Engineer: The target is a DUF2958 domain-containing protein from Bacteroidales, possibly just one domain of it, and the binder is a nanobody.

Target sequence: MITSELQKRLADYPLYSQDGKHKDALCIAVFYLGNIRWYIMEGQQEGNDFTLYGIVTGLQETEYGYQSVTEMESITYDASEYGLGTLRIEQDKDFKPCTLAEIEDAELQAFLSRLYDKD

Starting nanobody: QLQLVESGGGLVQAGGSMRLSCAASRNIDAYAFGWHRQAPGKQRELVAKILDDHTVYADSVKGRFTISRDNTKNTVYLQMNSLKVEDTAVYYCAAVLILTNRLYWGQGTQVTVSS

Predicted complex (target, then binder):
């Protein structure tokens, strides 16, 4: 899950490093499982695990949250009867870092507007 | 948590059509859905299931039944055509949260096909 390239990039964006940036926070990577998306802004090693920080969309609620990489790597869904094998949380290889404001996800943009737009 | 309510069942003549609906109480984007049925004295069996745009059907219903979903309405459908007496059963909606594999069931809706 955490490649050498991603770990190097996150070294510049440890936990809390983008506090206060709101919509201008840089999204470093995107992970997905089906329609679920993890928009990752920060991360760092913590003990024998790696902690990511970002916004999750495609679940019941859009939320900021901390994610254990060990836990994310343990998540599987058996889709073999659909001919898809076992689904796992994977990185979007085509994603290029950009600000949260620039991400084309209507659920994400609605969430950011609710939090940060003056009424 | 997730509540599923089936509707659309009832009495129909053999050869007829019927559409079942499964209304979810919450956003369904992260769920796989299925329709199951149970005839009297028989075990519950899978009829059809859907994950995103991928579908699977039981052999006994292929070509006659179509599962679909409308995420904007939080609803899953089962279109049943060319109904046979052996399709008579209680039909149940099921959902699996793909993140946790947690399974949810509806209460069921009766479908009765008369000759």
């Amino acid at each position: 899950m955490i490649t050498s390239e991603l770990q190097k990039r996150l070294a510049d964006y440890p936990l809390y490093s983008q506090d206060g940036k709101h919509k201008d926070a840089l999204c470093i990577a995107v992970f997905y499982l089906g329609n679920i998306r993890w928009y990752i802004m920060e991360g760092q090693q913590e003990g024998n695990d790696f902690t990511l920080y970002g916004i999750v969309t495609g679940l019941q609620e859009t939320e900021y949250g901390y994610q254990s990489v060990t836990e994310m790597e343990s998540i599987t869904y058996d889709a073999s009867e659909y001919g898809l094998g076992t689904l796992r949380i994977e990185q979007d290889k085509d994603f290029k870092p950009c600000t949260l404001a620039e991400i084309e996800d209507a659920e994400l943009q609605a969430f950011l507007s609710r939090l940060y737009d003056k009424d | 948590q997730l509540q599923l309510v089936e509707s659309g069942g009832g009495l129909v003549q053999a050869g007829g059509s019927m559409r079942l609906s499964c209304a979810a109480s919450r956003n369904i984007d992260a769920y796989a859905f299925g329709w199951h049925r149970q005839a009297p004295g028989k075990q519950r069996e899978l009829v059809a299931k859907i994950l995103d745009d991928h579908t699977v059907y039981a052999d006994s219903v292929k070509g006659r039944f179509t599962i679909s979903r409308d995420n904007t309405k939080n609803t899953v459908y089962l279109q049943m055509n060319s109904l046979k007496v052996e399709d008579t059963a209680v039909y149940y909606c099921a959902a699996v949260l793909i993140l946790t594999n947690r399974l949810y069931w509806g209460q069921g809706t009766q479908v009765t096909v008369s000759s």

What is the site like?

Analyst: It is largely hydrophobic, with target L33, I36, L59, Y77, Y82 and L84 alongside polar N35, Q60 and E81. Numbering is sequential along each chain and follows no antibody scheme. All structures and outcomes here are computed predictions, with nothing measured in a lab.

Engineer: Is complex formation favoured or disfavoured by F33->L, in the nanobody's CDR1?

Analyst: Favoured, in the prediction, so it is carried forward. The phenylalanine only grazes target Y82, and leucine has no steady target contact. Binder N101 gains packing against target Y77, so the benefit may be indirect.

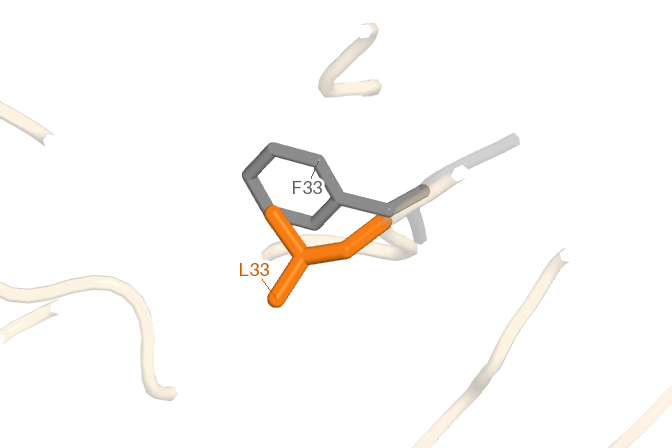
F33->L, with no target residue near enough to draw; close-ups show old side chains gray, new ones orange and target residues blue. The close-ups each come from a single predicted structure, whose polar contacts are dashed; some don't hold up in repeat predictions, and the text doesn't count them.

Engineer: With H54->Y/I98->L, in CDR2 and CDR3, does it bind more tightly or more loosely than the best design so far?

Analyst: More loosely, as modelled. Position 54 still meets target Y82 and L84, and 98 still meets L33 and Y77. Binder L99 gains target I36, but binder D29 loses its backbone hydrogen bond to N35, and N101 its packing on Y77. Neither replacement can be blamed alone.

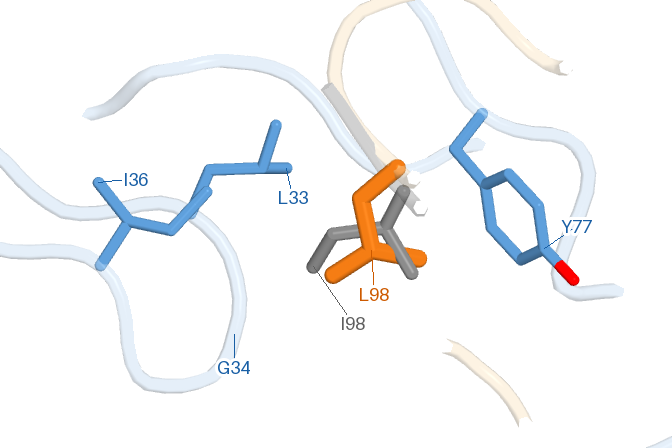
I98->L beside target L33, G34, I36 and Y77.

Engineer: Does D52->N/I98->K, in the same loops, favour binding or disfavour it?

Analyst: It strongly disfavours predicted binding, and no reliable pose emerges. Binder D52 only brushes target N35 beforehand, while I98 rests on L33 and Y77. Burying a charged lysine there is plausibly costly, though this step doesn't isolate it.

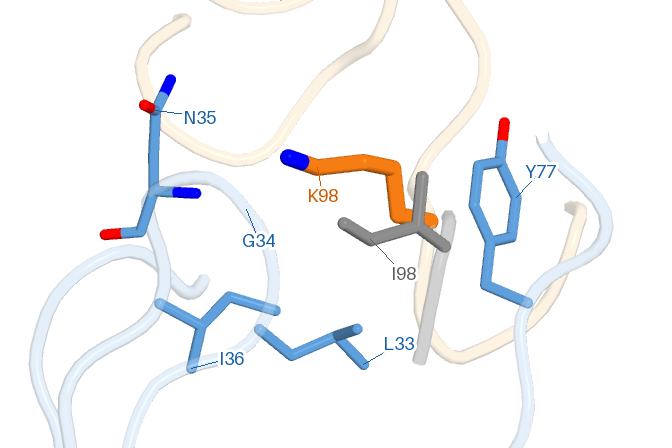
I98->K with target L33, N35, I36 and Y77.

Engineer: Could I50->L in CDR2 boost binding?

Analyst: No, predicted binding stays about level, so I50 remains. Both isomers only skim target Y82, which may be why moving the branch matters little.

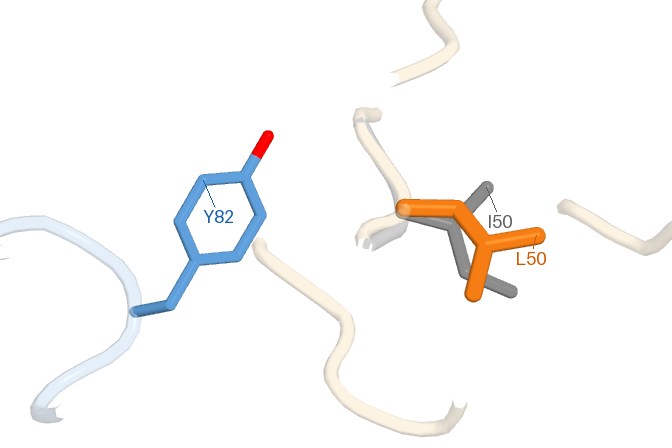
I50->L near target Y82.

Engineer: What is your best estimate for D52->G/L99->F: does it strengthen, weaken or preserve binding?

Analyst: It weakens it greatly, by this prediction, leaving the pose uncertain. Binder L99, in CDR3, nestles against target W38, L59 and I75. A rigid ring may not fit there, or glycine may make CDR2 too flexible.

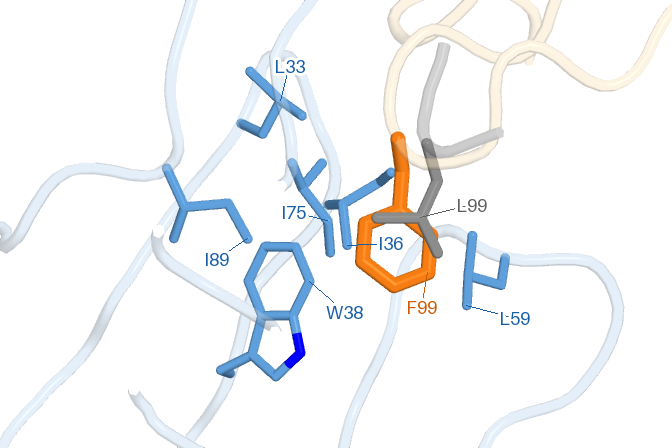
L99->F among target I36, W38, L59 and I75.

Engineer: Is complex formation favoured by I98->Y/N101->L, both in CDR3?

Analyst: It is heavily disfavoured in the model, with no dependable placement. Binder N101 hydrogen-bonds to the backbone of target T76, which a leucine side chain cannot do, and tyrosine may crowd the spot where I98 meets L33 and Y77. Either could be responsible.

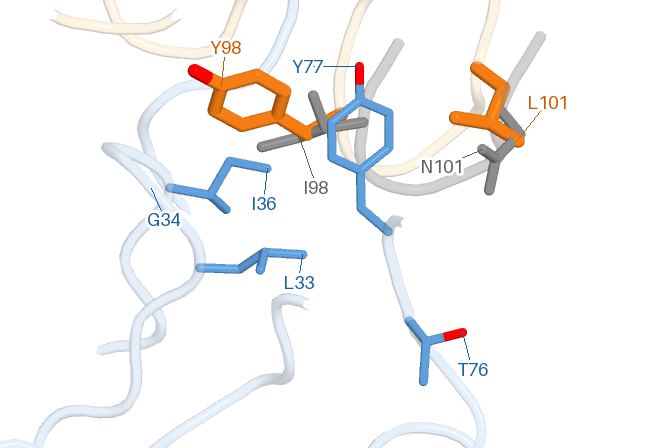
I98->Y/N101->L with target L33, I36, T76 and Y77.

Engineer: Does the L51->M variant, in CDR2, bind more tightly or more loosely?

Analyst: Far more loosely, the prediction says, and its pose is unresolved. Binder L51 lies against target Y77 and Y82. Methionine is also hydrophobic but longer and more flexible, suggesting that shape matters against these rings.

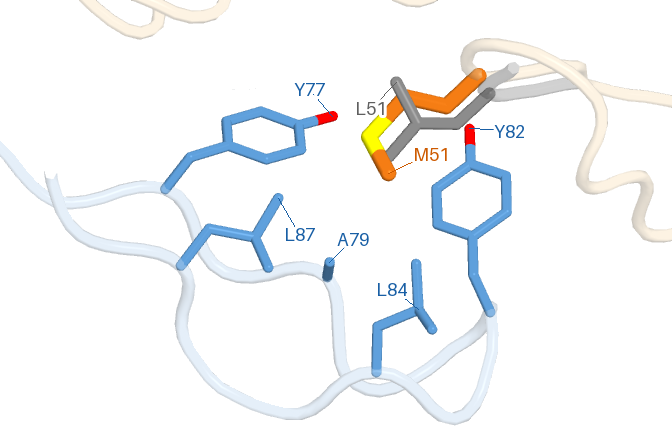
L51->M among target Y77, A79, Y82, L84 and L87.

Engineer: Does K49->H, also in CDR2, favour binding or disfavour it?

Analyst: It sharply disfavours it, as computed, with no trustworthy complex. Binder K49 lies along target E81 and Y82 and forms a salt bridge with E81. Histidine is shorter and mostly neutral, so it probably cannot keep that pairing.

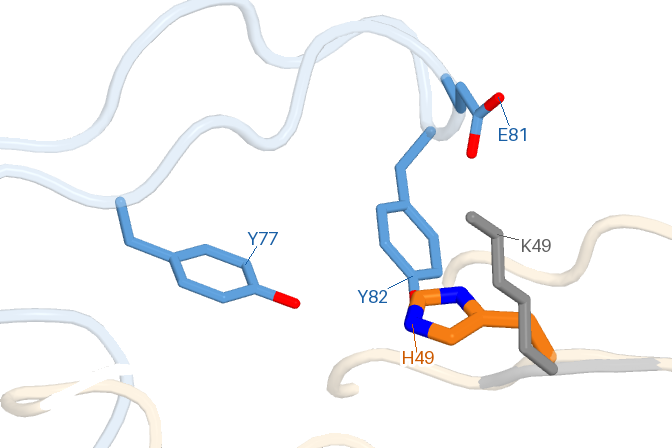
K49->H laid onto the earlier design's pose, with target Y77, E81 and Y82.

Engineer: Could H54->L boost binding?

Analyst: No, binding is expected to stay about the same, and H54 is retained. Leucine covers target Y82 and L84 as histidine does, so a ring seems unnecessary here. Binder N101 loses its packing on Y77 without evident cost.

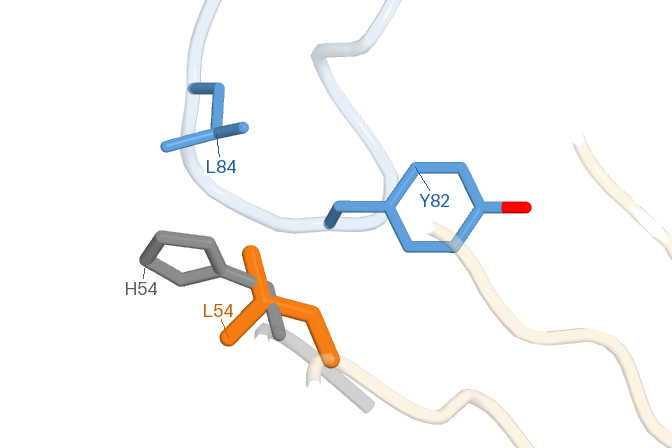
H54->L beside target Y82 and L84.

Engineer: Would you estimate that A32->D, in CDR1, strengthens, weakens or preserves binding?

Analyst: It strengthens predicted binding, giving a new best design so far. Alanine hardly reaches target Y77 and Y82, whereas aspartate packs against and hydrogen-bonds to both. Tyrosine hydroxyls are good donors to a carboxylate, which likely explains the gain. Binder I50 also adds a backbone hydrogen bond to Y82.

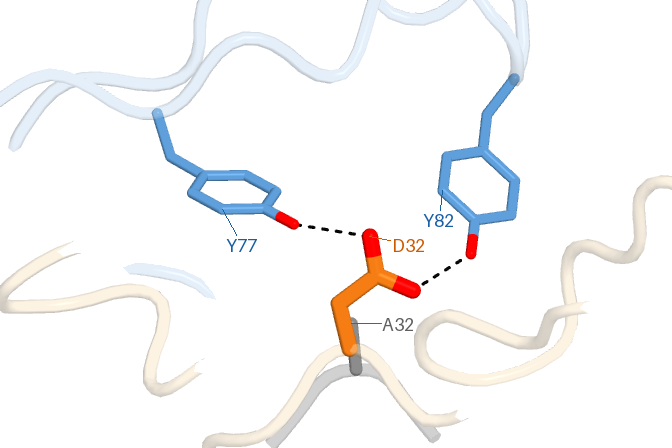
A32->D with target Y77 and Y82.

Engineer: Is complex formation favoured or disfavoured by A30->Y/L51->Y?

Analyst: Strongly disfavoured, in a prediction that settles on no clear pose. Binder A30, in CDR1, touches target I36, and L51 touches Y82. Tyrosine may be too bulky at either position, but the effects cannot be separated.

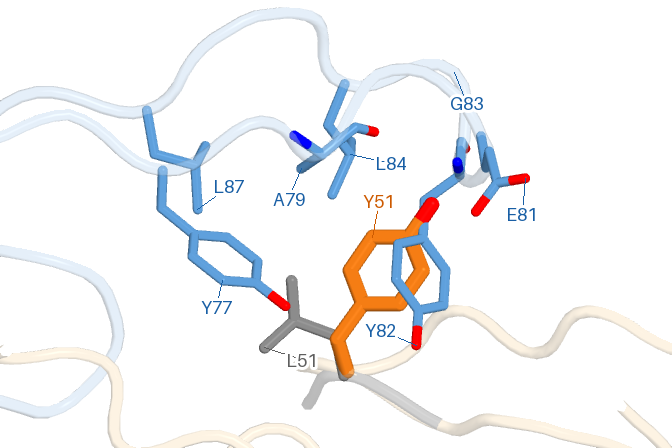
L51->Y laid onto the earlier design's pose, with target Y77, A79, Y82 and L84.

Engineer: With D52->L/L97->D, in CDR2 and CDR3, is binding tighter or looser?

Analyst: Tighter, as modelled, and both are kept. Binder 52 trades the hydrogen bond it has at this stage with target N35 for packing on G34. Binder 97 goes from grazing L59 to grazing Y77. Elsewhere, binder N27 gains a backbone hydrogen bond to target Q60, L51 picks up Y77 and L99 picks up I36, while D29 loses its backbone bond to N35. The loops may seat better overall, but neither replacement earns the credit alone.

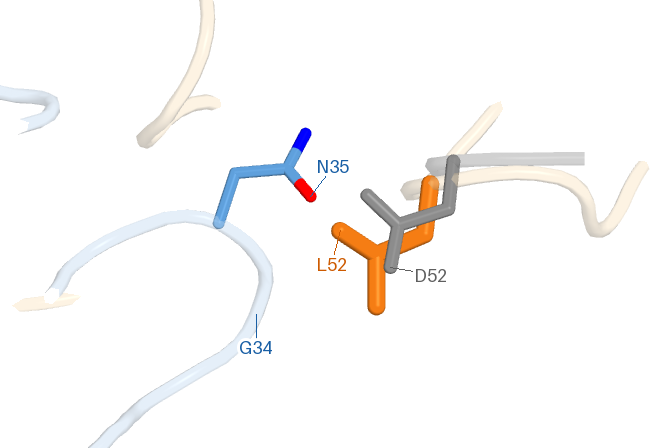
D52->L beside target G34 and N35.

Engineer: Does I50->V/L51->V favour binding?

Analyst: It disfavours it severely in the prediction, and the docking becomes uncertain. Binder I50 has its backbone bond to target Y82, and L51 presses on both Y77 and Y82. Shortening both side chains could undermine that arrangement.

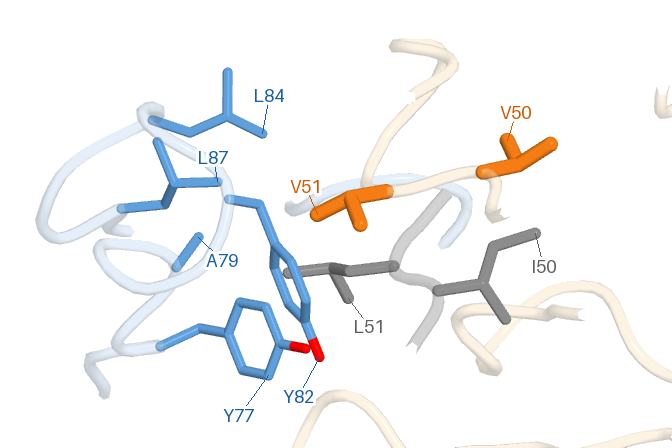
I50->V/L51->V with target Y77, A79, Y82, L84 and L87.

Engineer: Could V96->I in CDR3 boost binding?

Analyst: No, computed binding stays roughly level, so V96 stays. Either residue rests against target Y77, and the extra carbon brings no new contact.

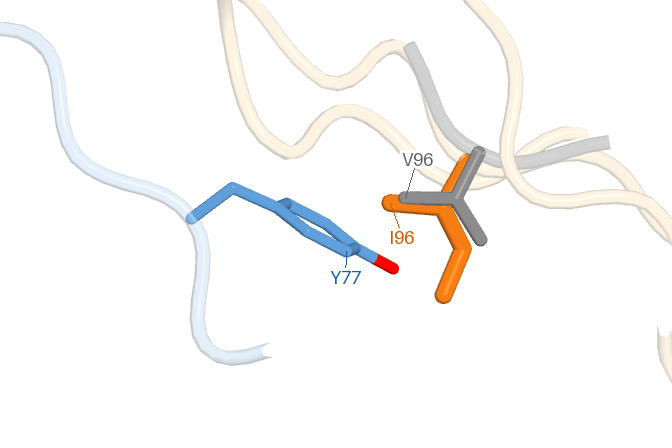
V96->I next to target Y77.

Engineer: What is your estimate for L51->V alone: stronger, weaker or preserved?

Analyst: Much weaker, by this prediction, again without a credible pose. So this replacement is damaging even with I50 intact. Valine is shorter and branches nearer the backbone, and may fail to span target Y77 and Y82 as leucine does.

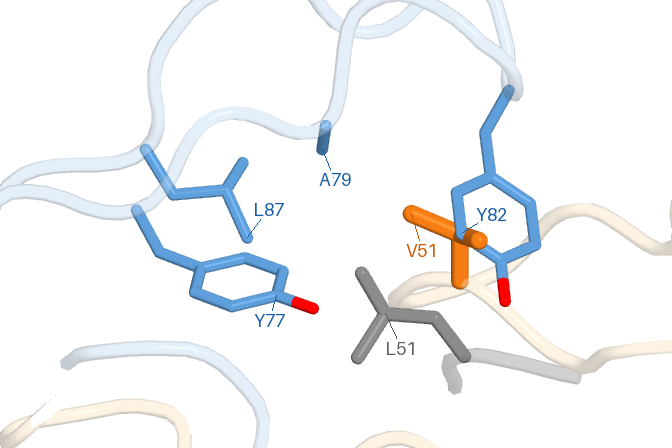
L51->V laid onto the earlier design's pose, with target Y77, A79, Y82 and L87.

Engineer: Is complex formation favoured or disfavoured by D32->Y/D97->S?

Analyst: Greatly disfavoured, as computed, with no well-defined complex. Binder D97 scarcely meets target Y77, whereas D32 hydrogen-bonds to both Y77 and Y82. Swapping that small acceptor for a large ring is the likelier cause, though serine may contribute.

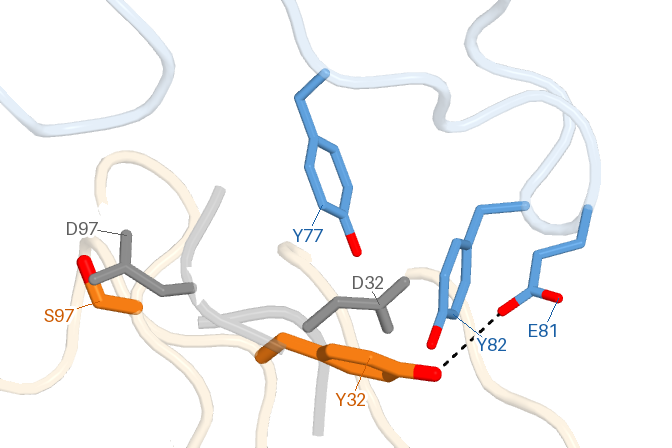
D32->Y/D97->S with target Y77, E81 and Y82.

Engineer: Does the T55->V variant, in CDR2, bind more tightly or more loosely?

Analyst: Neither; it is predicted to bind about as well, and T55 remains. The two side chains are similar in size and only brush target Y82, so the hydroxyl appears to add little.

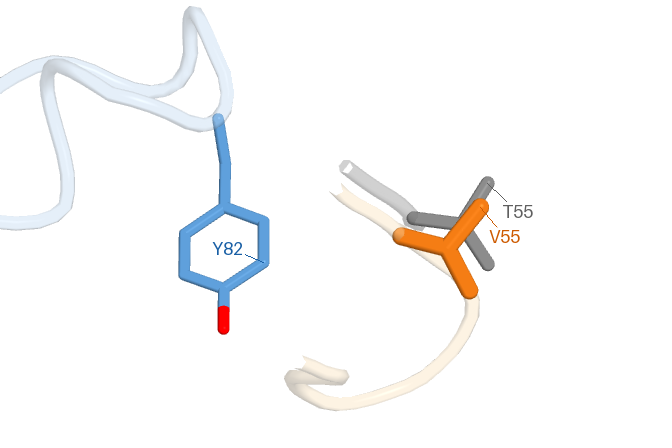
T55->V near target Y82.

Engineer: Does L52->Y favour binding or disfavour it?

Analyst: It favours it, in the model, and is kept. Leucine packs only on target G34; tyrosine covers G34 and N35 and hydrogen-bonds to the N35 backbone. A broad ring with a polar tip seems to suit this loop, even though binder L99 loses contact with target I75.

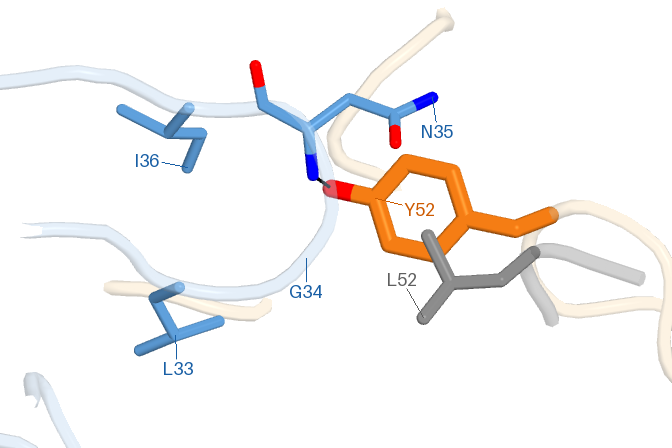
L52->Y beside target L33, G34, N35 and I36.

Engineer: Which design ranks highest overall?

Analyst: The one carrying A32->D/F33->L/D52->Y/L97->D. Its predicted binding is far better than the starting design's, and its interface is modelled with confidence.

Final sequence: QLQLVESGGGLVQAGGSMRLSCAASRNIDAYDLGWHRQAPGKQRELVAKILYDHTVYADSVKGRFTISRDNTKNTVYLQMNSLKVEDTAVYYCAAVDILTNRLYWGQGTQVTVSS

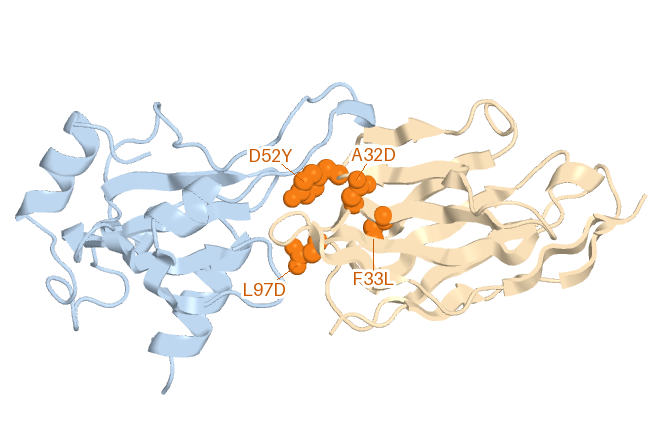
The whole final complex, with the target pale blue, the binder pale orange and side chains that differ from the start as orange spheres.

Engineer: What does this target want from a binder?

Analyst: The predictions favour a close fit around target Y77 and Y82: aspartate at binder 32 to hydrogen-bond to both, leucine at 51 against their rings, and lysine at 49 pairing with neighbouring E81. They also prefer tyrosine at 52 over the target's G34 and N35, and leucine over phenylalanine at binder 33.

In CDR3, the favoured designs keep aliphatic I98 and L99 on the hydrophobic patch around target L33, I36 and L59, with N101 bonding to the T76 backbone. That evidence is less direct, since these positions change only in paired replacements.

Binder positions 50, 54, 55 and 96 each accept a similarly sized hydrophobic residue without gain. The predictions argue against methionine or valine at 51 and histidine at 49, and more tentatively against large rings at 30, 32, 51, 98 or 99 and a positive charge at 98.